Matching an antibody Fv to a mixed hydrophobic and acidic site

The site on this bacterial carrier domain-containing protein puts exposed leucines and phenylalanines next to carboxylates and polar amides. An antibody has to cover the greasy surface while leaving the polar groups either hydrated or paired with a suitable partner.

Target sequence: MNKQHVIDDLYLIMKDDMQLPHMDQFHANARLNQDLYLDSVQFLQLLLNLELKKGYNIPDDALSGEAFVSVDSLAEFLLSLQQEAV

Starting Fv: VH: QVQLQQSGPRLVRPSQTLSLTCAISGDSVSSTSVMWSWIRQSPSRGLEWLGRTRYRSQWYNDYAVSVKSRITVNPDTSRNQFTLQLNSVTPEDTALYYCARVSFGGGSVFPMFDYWGQGTLVTVSS VL: QSALTQPASVSGSPGQSITISCTGTSSDKWGMLFVSWYQQHPDKAPKVLLYEVSKRPSGVSSRFSGSKSGNTASLTISGLQAEDQADYHCSSVNLEEGYVFGGGTKLTVL

Predicted starting complex, target first:
Amino acid sequence: MNKQHVIDDLYLIMKDDMQLPHMDQFHANARLNQDLYLDSVQFLQLLLNLELKKGYNIPDDALSGEAFVSVDSLAEFLLSLQQEAV
Amino acid sequence: QVQLQQSGPRLVRPSQTLSLTCAISGDSVSSTSVMWSWIRQSPSRGLEWLGRTRYRSQWYNDYAVSVKSRITVNPDTSRNQFTLQLNSVTPEDTALYYCARVSFGGGSVFPMFDYWGQGTLVTVSS
Amino acid sequence: QSALTQPASVSGSPGQSITISCTGTSSDKWGMLFVSWYQQHPDKAPKVLLYEVSKRPSGVSSRFSGSKSGNTASLTISGLQAEDQADYHCSSVNLEEGYVFGGGTKLTVL
């Protein structure tokens, strides 16, 4: 698993499972709230789908608000959480 | 300096529609960086989020499950305001109604209700 | 019924620190990251004190601080003052209800 794999998973979940509008705006530097219209409830839906459908490990005590600004920052953060299982 | 000024009737009869208006100064209802919400407060339920509207190329609305079948939030860019319509009211809809702005700290997904209207006490009674 | 539980009241003397809790359900795994806190004086609208658990908007005193442990968030008011006497509300999100508020806590300054 690398960062691009995580970005691809984010795209598929947001497009196919959440059916978010304007997915033509999706790219690594897209801002989750301002560009992709994610609010807090939709962000929770994203996290839940990543766990249930893609098997991500997302503990609640590891989350940081700085990770939740852009696709890139979220993907980097999610990747780091998966790699902690040494 | 953002200010939200509420208006609307204070008495509504059961089965009728509650309508309230929130006029905005110091910001635009069509600002892409914020959302506009309605919240109500009662002794039995405390504060209760009802719904919001948001502009991004077009208008996007979201409503609390408890009122979703009866609520509409309508923006009006020409008057720089947004309205609440709540249909088929009952005495359980008696509450102090607030409009509020939702902003997001640090450009993230973390909301805060940072500006509130003065409140409108609406009584639903026959 | 509120998805967030707060004590009905707390009290303290001037100069003391007090803490107000806000507890979600265990099914709200990530929702408590979205905790924000509001102060409401009698006959006034709420005013935001904290968002993202512990972050203060501009103009909010550093006497207000926040933390989270598990499904419980806490607001701490240090150096308690008479004007801190108010109702305090926590807010968060969950998947089923959207934005939710606690039942509120009345703070009395003795």
């Amino acid at each position: 698993m690398n960062k691009q794999h995580v970005i691809d998973d984010l795209y598929l979940i947001m497009k196919d499972d959440m059916q978010l509008p304007h997915m033509d705006q999706f790219h690594a530097n897209a801002r989750l709230n301002q560009d992709l219209y994610l609010d807090s409830v939709q962000f929770l839906q994203l996290l839940l789908n990543l766990e249930l459908k893609k098997g991500y490990n997302i503990p609640d005590d590891a989350l940081s608000g700085e990770a939740f600004v852009s696709v890139d920052s979220l993907a980097e953060f999610l990747l780091s959480l998966q790699q902690e299982a040494v | 300096q953002v200010q939200l000024q509420q208006s609307g009737p204070r008495l509504v009869r059961p089965s009728q529609t509650l309508s309230l208006t929130c006029a905005i100064s110091g910001d635009s209802v069509s600002s892409t960086s914020v959302m506009w919400s309605w919240i109500r407060q009662s002794p039995s339920r405390g504060l209760e989020w009802l719904g919001r509207t948001r502009y991004r190329s077009q208008w996007y609305n979201d409503y609390a499950v408890s009122v979703k079948s009866r609520i509409t939030v309508n923006p009006d860019t020409s008057r720089n305001q947004f309205t609440l319509q709540l249909n088929s009211v009952t005495p359980e809809d008696t509450a102090l109604y607030y409009c509020a702005r939702v902003s997001f700290g640090g450009g993230s997904v973390f909301p805060m209700f940072d500006y509130w209207g003065q409140g409108t006490l609406v009584t639903v009674s026959s | 019924q509120s998805a967030l539980t707060q004590p009905a009241s707390v009290s303290g003397s001037p100069g003391q620190s007090i803490t107000i809790s806000c507890t979600g359900t265990s099914s709200d795994k990530w929702g408590m990251l979205f905790v924000s806190w509001y102060q409401q004086h009698p006959d006034k609208a709420p005013k935001v004190l904290l968002y993202e658990v512990s972050k203060r908007p501009s103009g909010v005193s550093s006497r207000f601080s926040g933390s989270k442990s598990g499904n419980t968030a806490s607001l701490t008011i240090s150096g308690l003052q008479a004007e801190d006497q108010a109702d305090y509300h926590c807010s968060s999100v969950n998947l089923e209800e959207g934005y939710v508020f606690g039942g509120g806590t009345k703070l009395t300054v003795l």

All structures here are predicted, and each effect comes from a computed assessment of the interface rather than a measurement. Numbering is sequential along each chain. Antibody residues carry VH or VL, and unprefixed residues belong to the target.

At the outset, CDR-H2 faces the stretch from N33 to D39, CDR-H3 reaches S40, F43 and F68, and VL covers the helix around L44 and the neighbouring D60 and L63. Each step is compared with the parent sequence, meaning the best design so far.

1. VH S108E and VH V109Y alter adjacent positions in CDR-H3. The serine hydrogen-bonds to the G65 backbone, while the valine rests against F43 and F68 and bonds to S40 through its own backbone. The predicted effect is negative, so the parent sequence stays. The glutamate lies against N33 and Q34, the tyrosine reaches L32, N33, L38 and F68, and VH F104 loses N33. These new contacts may come at the price of a displaced loop.

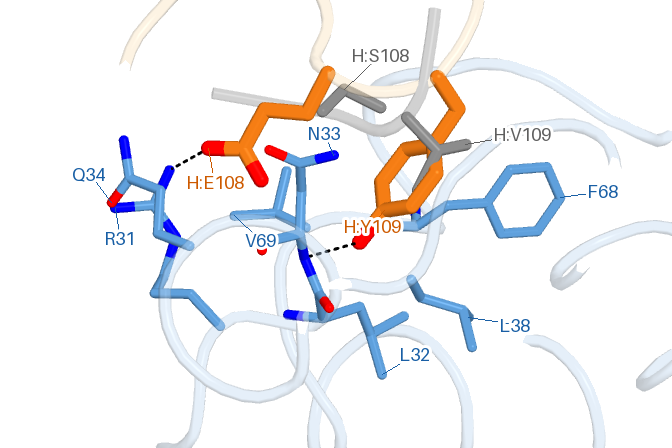
VH V109Y and VH S108E near L32, N33, Q34 and F68, with old side chains gray, new ones orange and target residues blue. Throughout, dashed lines are the polar contacts of just the one model drawn; the description keeps to bonds found in a majority of the models.

2. VH S108R and VH V109T replace the same serine at G65 and valine at S40, F43 and F68. Together they are expected to hurt, and are dropped. The arginine bonds to N33 only through its backbone, the threonine merely grazes the target, and VH F104 again loses N33. Weaker hydrophobic packing is a plausible cause, though the arginine may contribute.

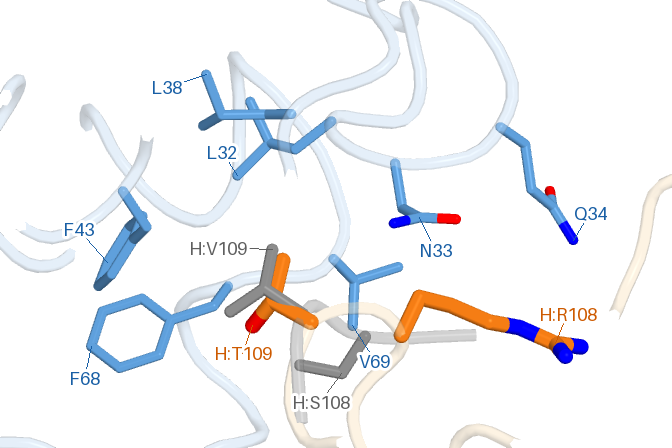
VH V109T and VH S108R with N33, L38, F43 and F68.

3. VH R56W in CDR-H2 comes with VH G107N in CDR-H3. The arginine contacts Q34 and Y37 and forms a salt bridge with D35, and the glycine backbone bonds to Q34. The pair is predicted to be neutral and is not kept. Tryptophan settles against P21, L36 and Y37, and asparagine hydrogen-bonds to Q34. The new packing perhaps offsets the loss of the salt bridge and nearby hydrogen bonds.

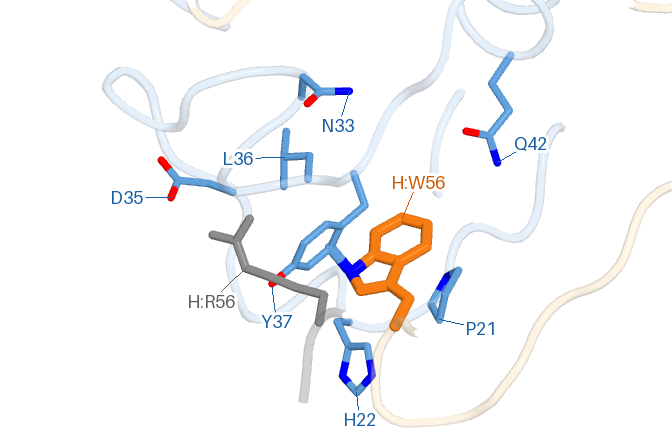
VH R56W beside P21, D35, L36 and Y37.

4. VH R54Y replaces a CDR-H2 arginine that hydrogen-bonds to the side chain and backbone of N33. Predicted binding is about the same, and the parent sequence stands. The tyrosine finds no stable partner, which suggests that those bonds to N33 add little.

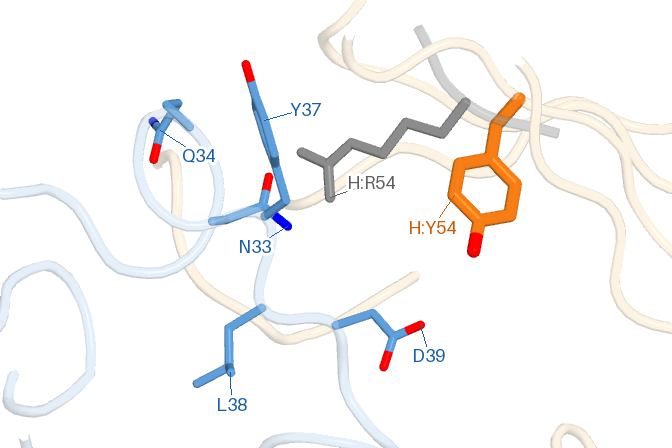
VH R54Y near N33, Y37 and D39.

5. VH M35E in CDR-H1 is combined with VL W30R in CDR-L1. The methionine has no lasting target contact, whereas the tryptophan lies across L44, L47, L48, E51, I58, D60 and L63 and bonds to the I58 backbone. This step is predicted to strengthen binding, and both changes enter the parent sequence. VL R30 retains the I58 bond and L63 contact while forming salt bridges with E51 and D60. VH E35 sits near the like-charged D39, but VH R54 gains a salt bridge to that aspartate. Better charge pairing is a likely explanation, although neither change is tested alone.

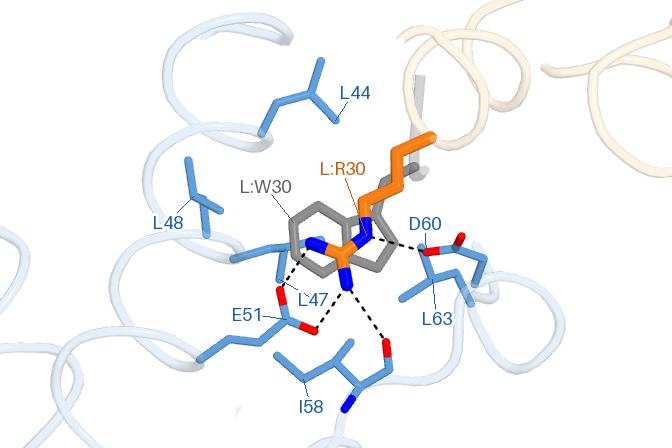
VL W30R among L44, E51, I58, D60 and L63.

6. VH S57N changes a CDR-H2 serine that hydrogen-bonds to Y37, and VH G106M changes a CDR-H3 glycine that skims V69. No appreciable effect is predicted, so neither is carried forward. The asparagine only brushes H22 and Y37, and the methionine makes no consistent contact. Both positions seem peripheral.

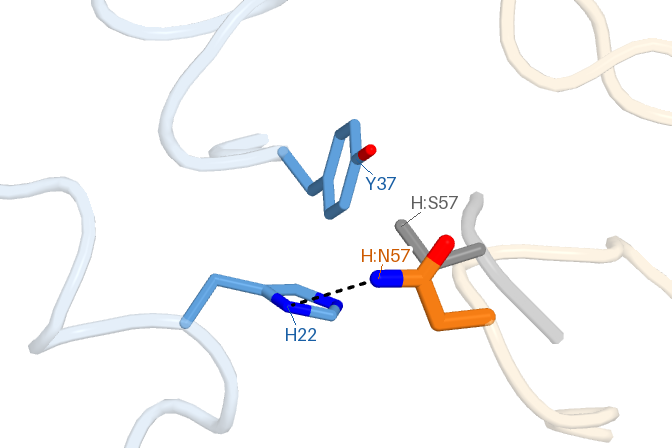
VH S57N next to H22 and Y37.

7. VH F104Y adds a hydroxyl to the CDR-H3 ring that rests on N33. The change is expected to enhance affinity and joins the parent sequence. Tyrosine rests on N33 just as phenylalanine does, so the contacts do not explain the gain. A more polar ring edge may suit the surroundings, but no new hydrogen bond to the target appears.

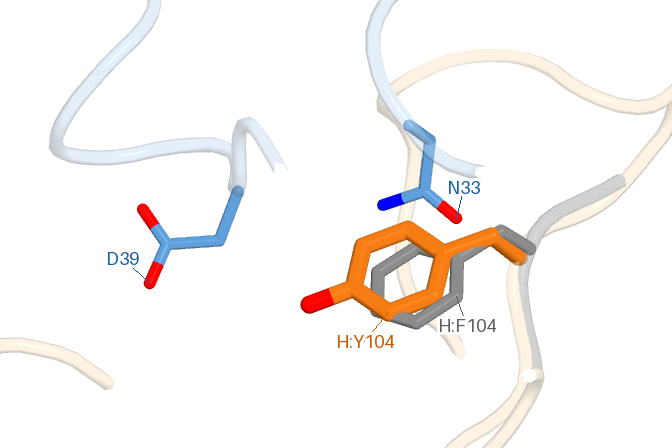
VH F104Y with N33 and D39.

8. VH R56S is paired with VL L95Q in CDR-L3. The arginine now leans on Y37 and bonds to H22 through its backbone, while the leucine meets L44 and Q45. The combination is predicted to be deleterious and is discarded. Serine still engages H22 and Y37, but glutamine makes only glancing contact with the helix from V41 to L48. Lost nonpolar cover on that helix seems the likelier cause, though the two changes are not separated.

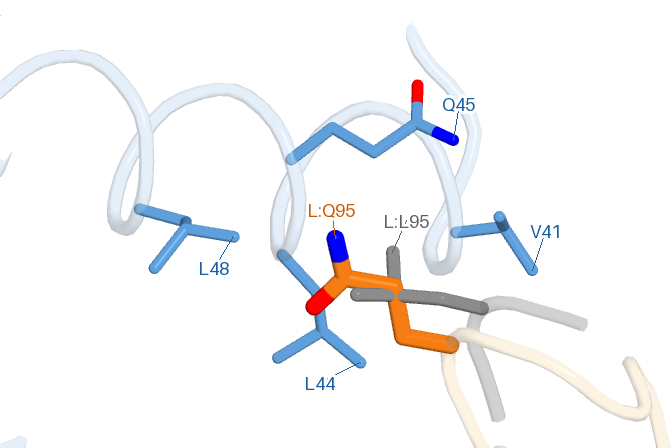
VL L95Q facing V41, L44, Q45 and L48.

9. VH Y60H and VH V109H put histidines in place of a CDR-H2 tyrosine bonded to H22 and the valine against F43. They are predicted to weaken binding, leaving the parent sequence in place. VH H60 scarcely reaches P21 and H22. VH H109 contacts L32, L38 and F43 and bonds to the target backbone, while VH Y104 loses N33. The missing H22 bond could be responsible, as could a ring that shifts CDR-H3, much as in step 1.

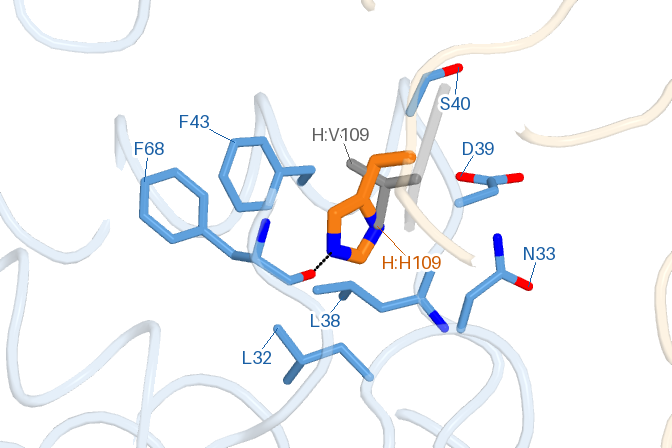
VH V109H amid L32, L38, F43 and F68.

10. VH Y104F removes the hydroxyl from the ring on N33, and VL K29R replaces a CDR-L1 lysine lightly touching D60. The predicted effect is negative, and neither change is kept. Phenylalanine holds the N33 contact, and arginine lies more fully against D60. Given step 7, losing the hydroxyl probably accounts for at least part of the decline.

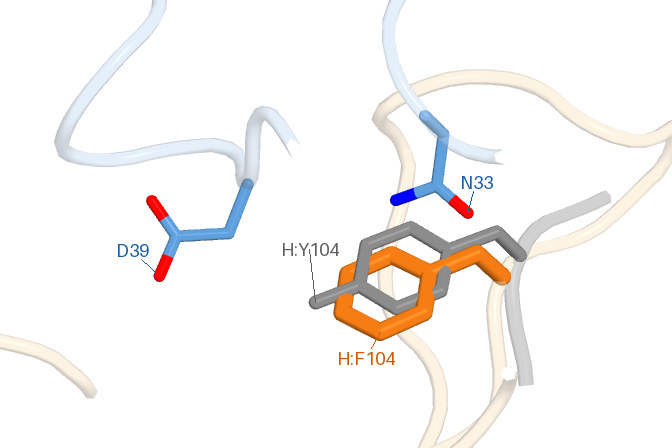
VH Y104F with N33 and D39.

11. VH R54N removes an arginine salt-bridged to D39, while VL Y99L replaces a CDR-L3 tyrosine at the fringe of S40. This is predicted to be neutral, and the parent sequence is unchanged. Neither new residue keeps a regular target contact. The salt bridge may be dispensable because VH R52 also pairs with D39.

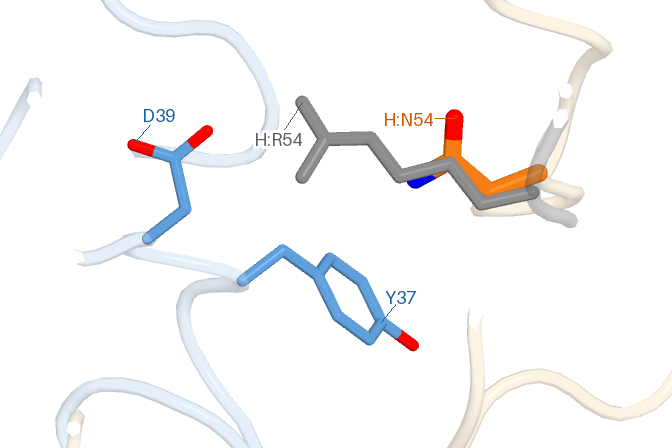
VH R54N near Y37 and D39.

12. VH Y104R and VL F34E exchange aromatic rings for charges. The tyrosine sits on N33, and the CDR-L1 phenylalanine covers S40 and L44. The step is expected to reduce affinity sharply and is rejected. Arginine still meets N33, but glutamate loses hold of the target and the CDR-H3 contacts rearrange around S40. Replacing a ring on a hydrophobic helix face with a carboxylate, on an already acidic target, is probably costly, although the lost tyrosine may matter too.

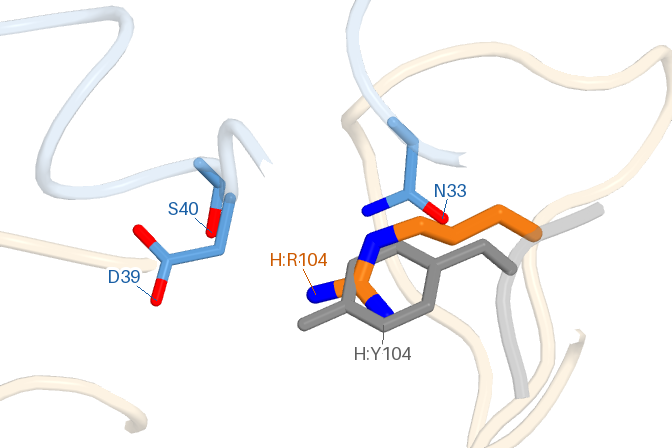
VH Y104R beside N33, D39 and S40.

13. VH R52K and VH S57M both fall in CDR-H2, where the arginine pairs with D39 and the serine now only brushes H22 and Y37. Affinity is expected to stay about level, so the parent sequence is retained. Lysine preserves the salt bridge, and methionine lies along H22 and Y37. Either cation seems able to serve D39, and the extra packing brings no evident benefit.

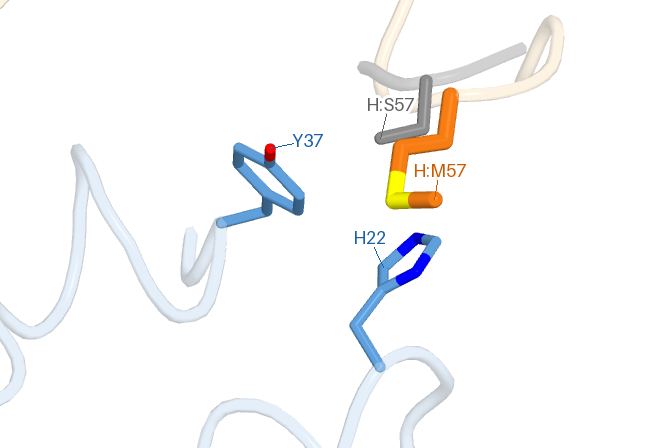
VH S57M alongside H22 and Y37.

14. VH Y104F and VL R30W restore two starting residues. The tyrosine contacts N33, and the arginine engages E51, D60, L63 and the I58 backbone. Reverting them is expected to hurt, and is not adopted. Phenylalanine stays on N33, tryptophan recovers its broad hydrophobic footprint, and VL K29 takes over the E51 salt bridge. The hydroxyl alone could explain the decline, so this does not establish the arginine's own contribution.

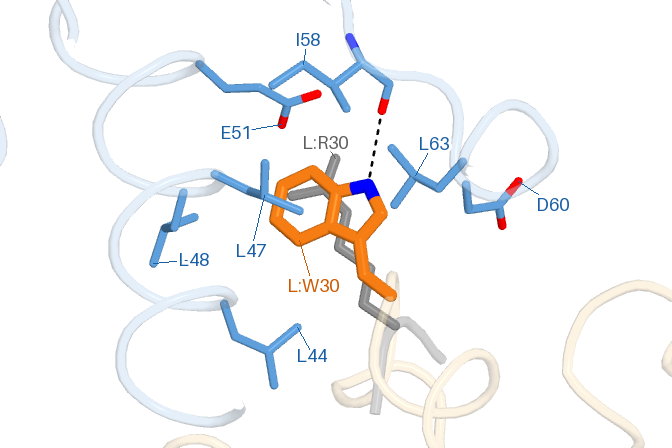
VL R30W among L44, L47, L48, E51 and D60.

15. VH S108E accompanies VL R30Y. The serine now lies loosely by N33, F68 and V69, while the arginine forms salt bridges with E51 and D60. The pair is predicted to weaken binding and is set aside. Glutamate bonds to N33 through its backbone, and tyrosine covers the leucine patch and keeps the I58 bond. Although VL K29 again picks up E51, removing a cation and adding an anion plausibly suits this acidic target poorly.

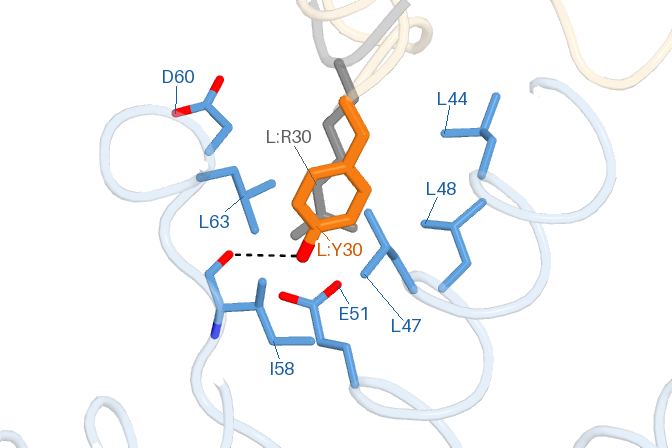
VL R30Y with L44, L48, E51, I58 and D60.

16. VH P111Q replaces a CDR-H3 proline resting on S40, and VL G31A adds a methyl to a CDR-L1 glycine just within reach of L44. The step is predicted to be beneficial, and both changes pass into the parent sequence. Glutamine hydrogen-bonds to S40, while alanine remains marginal at L44. The VH V109 backbone regains its S40 bond and VH S108 bonds to the F68 backbone, though VL R30 now touches D60 without a salt bridge. Improved hydrogen bonding around CDR-H3 may be the reason, but the credit cannot be divided between the changes.

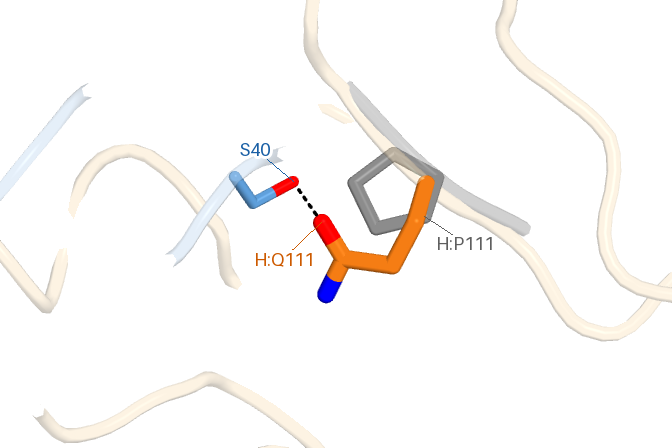
VH P111Q next to S40.

17. VH V109P and VL A31G change the valine that contacts F43 and bonds to S40, and the alanine at the edge of L44. The predicted effect is negative, so the parent sequence holds. Proline touches D39, F43 and F68, and glycine still grazes L44, but the backbone bond to S40 and the bond from VH S108 to F68 disappear. Proline has no amide hydrogen and restricts the backbone, which could explain these losses, although removing the alanine methyl may also count.

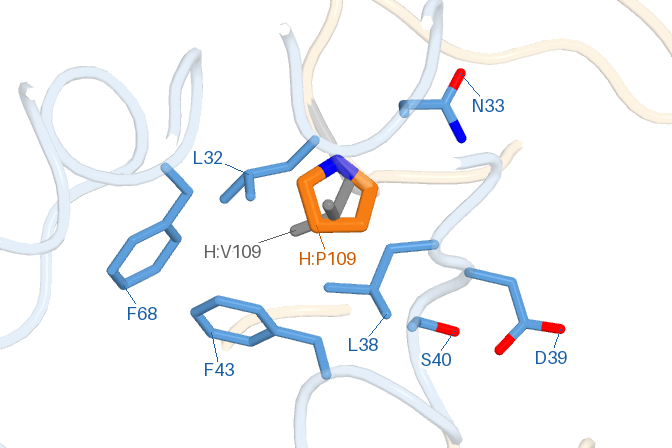
VH V109P near D39, S40, F43 and F68.

The best design is the one from step 16, carrying VH M35E, VH F104Y, VH P111Q, VL W30R and VL G31A. It is predicted to bind far better than the starting Fv, and its interface is modelled with confidence.

Final Fv: VH: QVQLQQSGPRLVRPSQTLSLTCAISGDSVSSTSVEWSWIRQSPSRGLEWLGRTRYRSQWYNDYAVSVKSRITVNPDTSRNQFTLQLNSVTPEDTALYYCARVSYGGGSVFQMFDYWGQGTLVTVSS VL: QSALTQPASVSGSPGQSITISCTGTSSDKRAMLFVSWYQQHPDKAPKVLLYEVSKRPSGVSSRFSGSKSGNTASLTISGLQAEDQADYHCSSVNLEEGYVFGGGTKLTVL

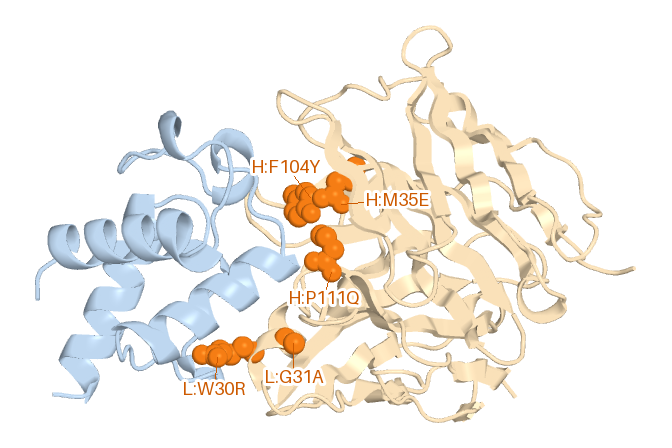
The whole final complex, with the target pale blue, the Fv pale orange and side chains that differ from the start as orange spheres.

For this target, the predictions favor a hydrophobic centre bordered by cations. VL F34, VL V93 and VL L95 cover the helix from S40 to Q45, while VH V109, VH F110 and VL L33 cover F43, L63 and F68. At the border, the preferred designs have arginine at VL 30, facing E51 and D60, and a cation at VH 52 for D39, where lysine also appears acceptable.

In CDR-H3, they favor tyrosine over phenylalanine at VH 104, the only gain traced to a single change. They also favor hydrogen bonds to S40 from the VH V109 backbone and VH Q111, the latter tested only alongside VL A31. VH 54 and VH 57 tolerate quite different side chains.

The predictions argue against making VL 34 acidic or VL 95 polar, charging VH 108, or replacing the valine at VH 109 with tyrosine, histidine, threonine or proline, although each warning comes from paired changes. Extra contacts alone are a poor guide here: the favored designs keep compact nonpolar side chains over the centre and give the surrounding acids and polar groups suitable partners.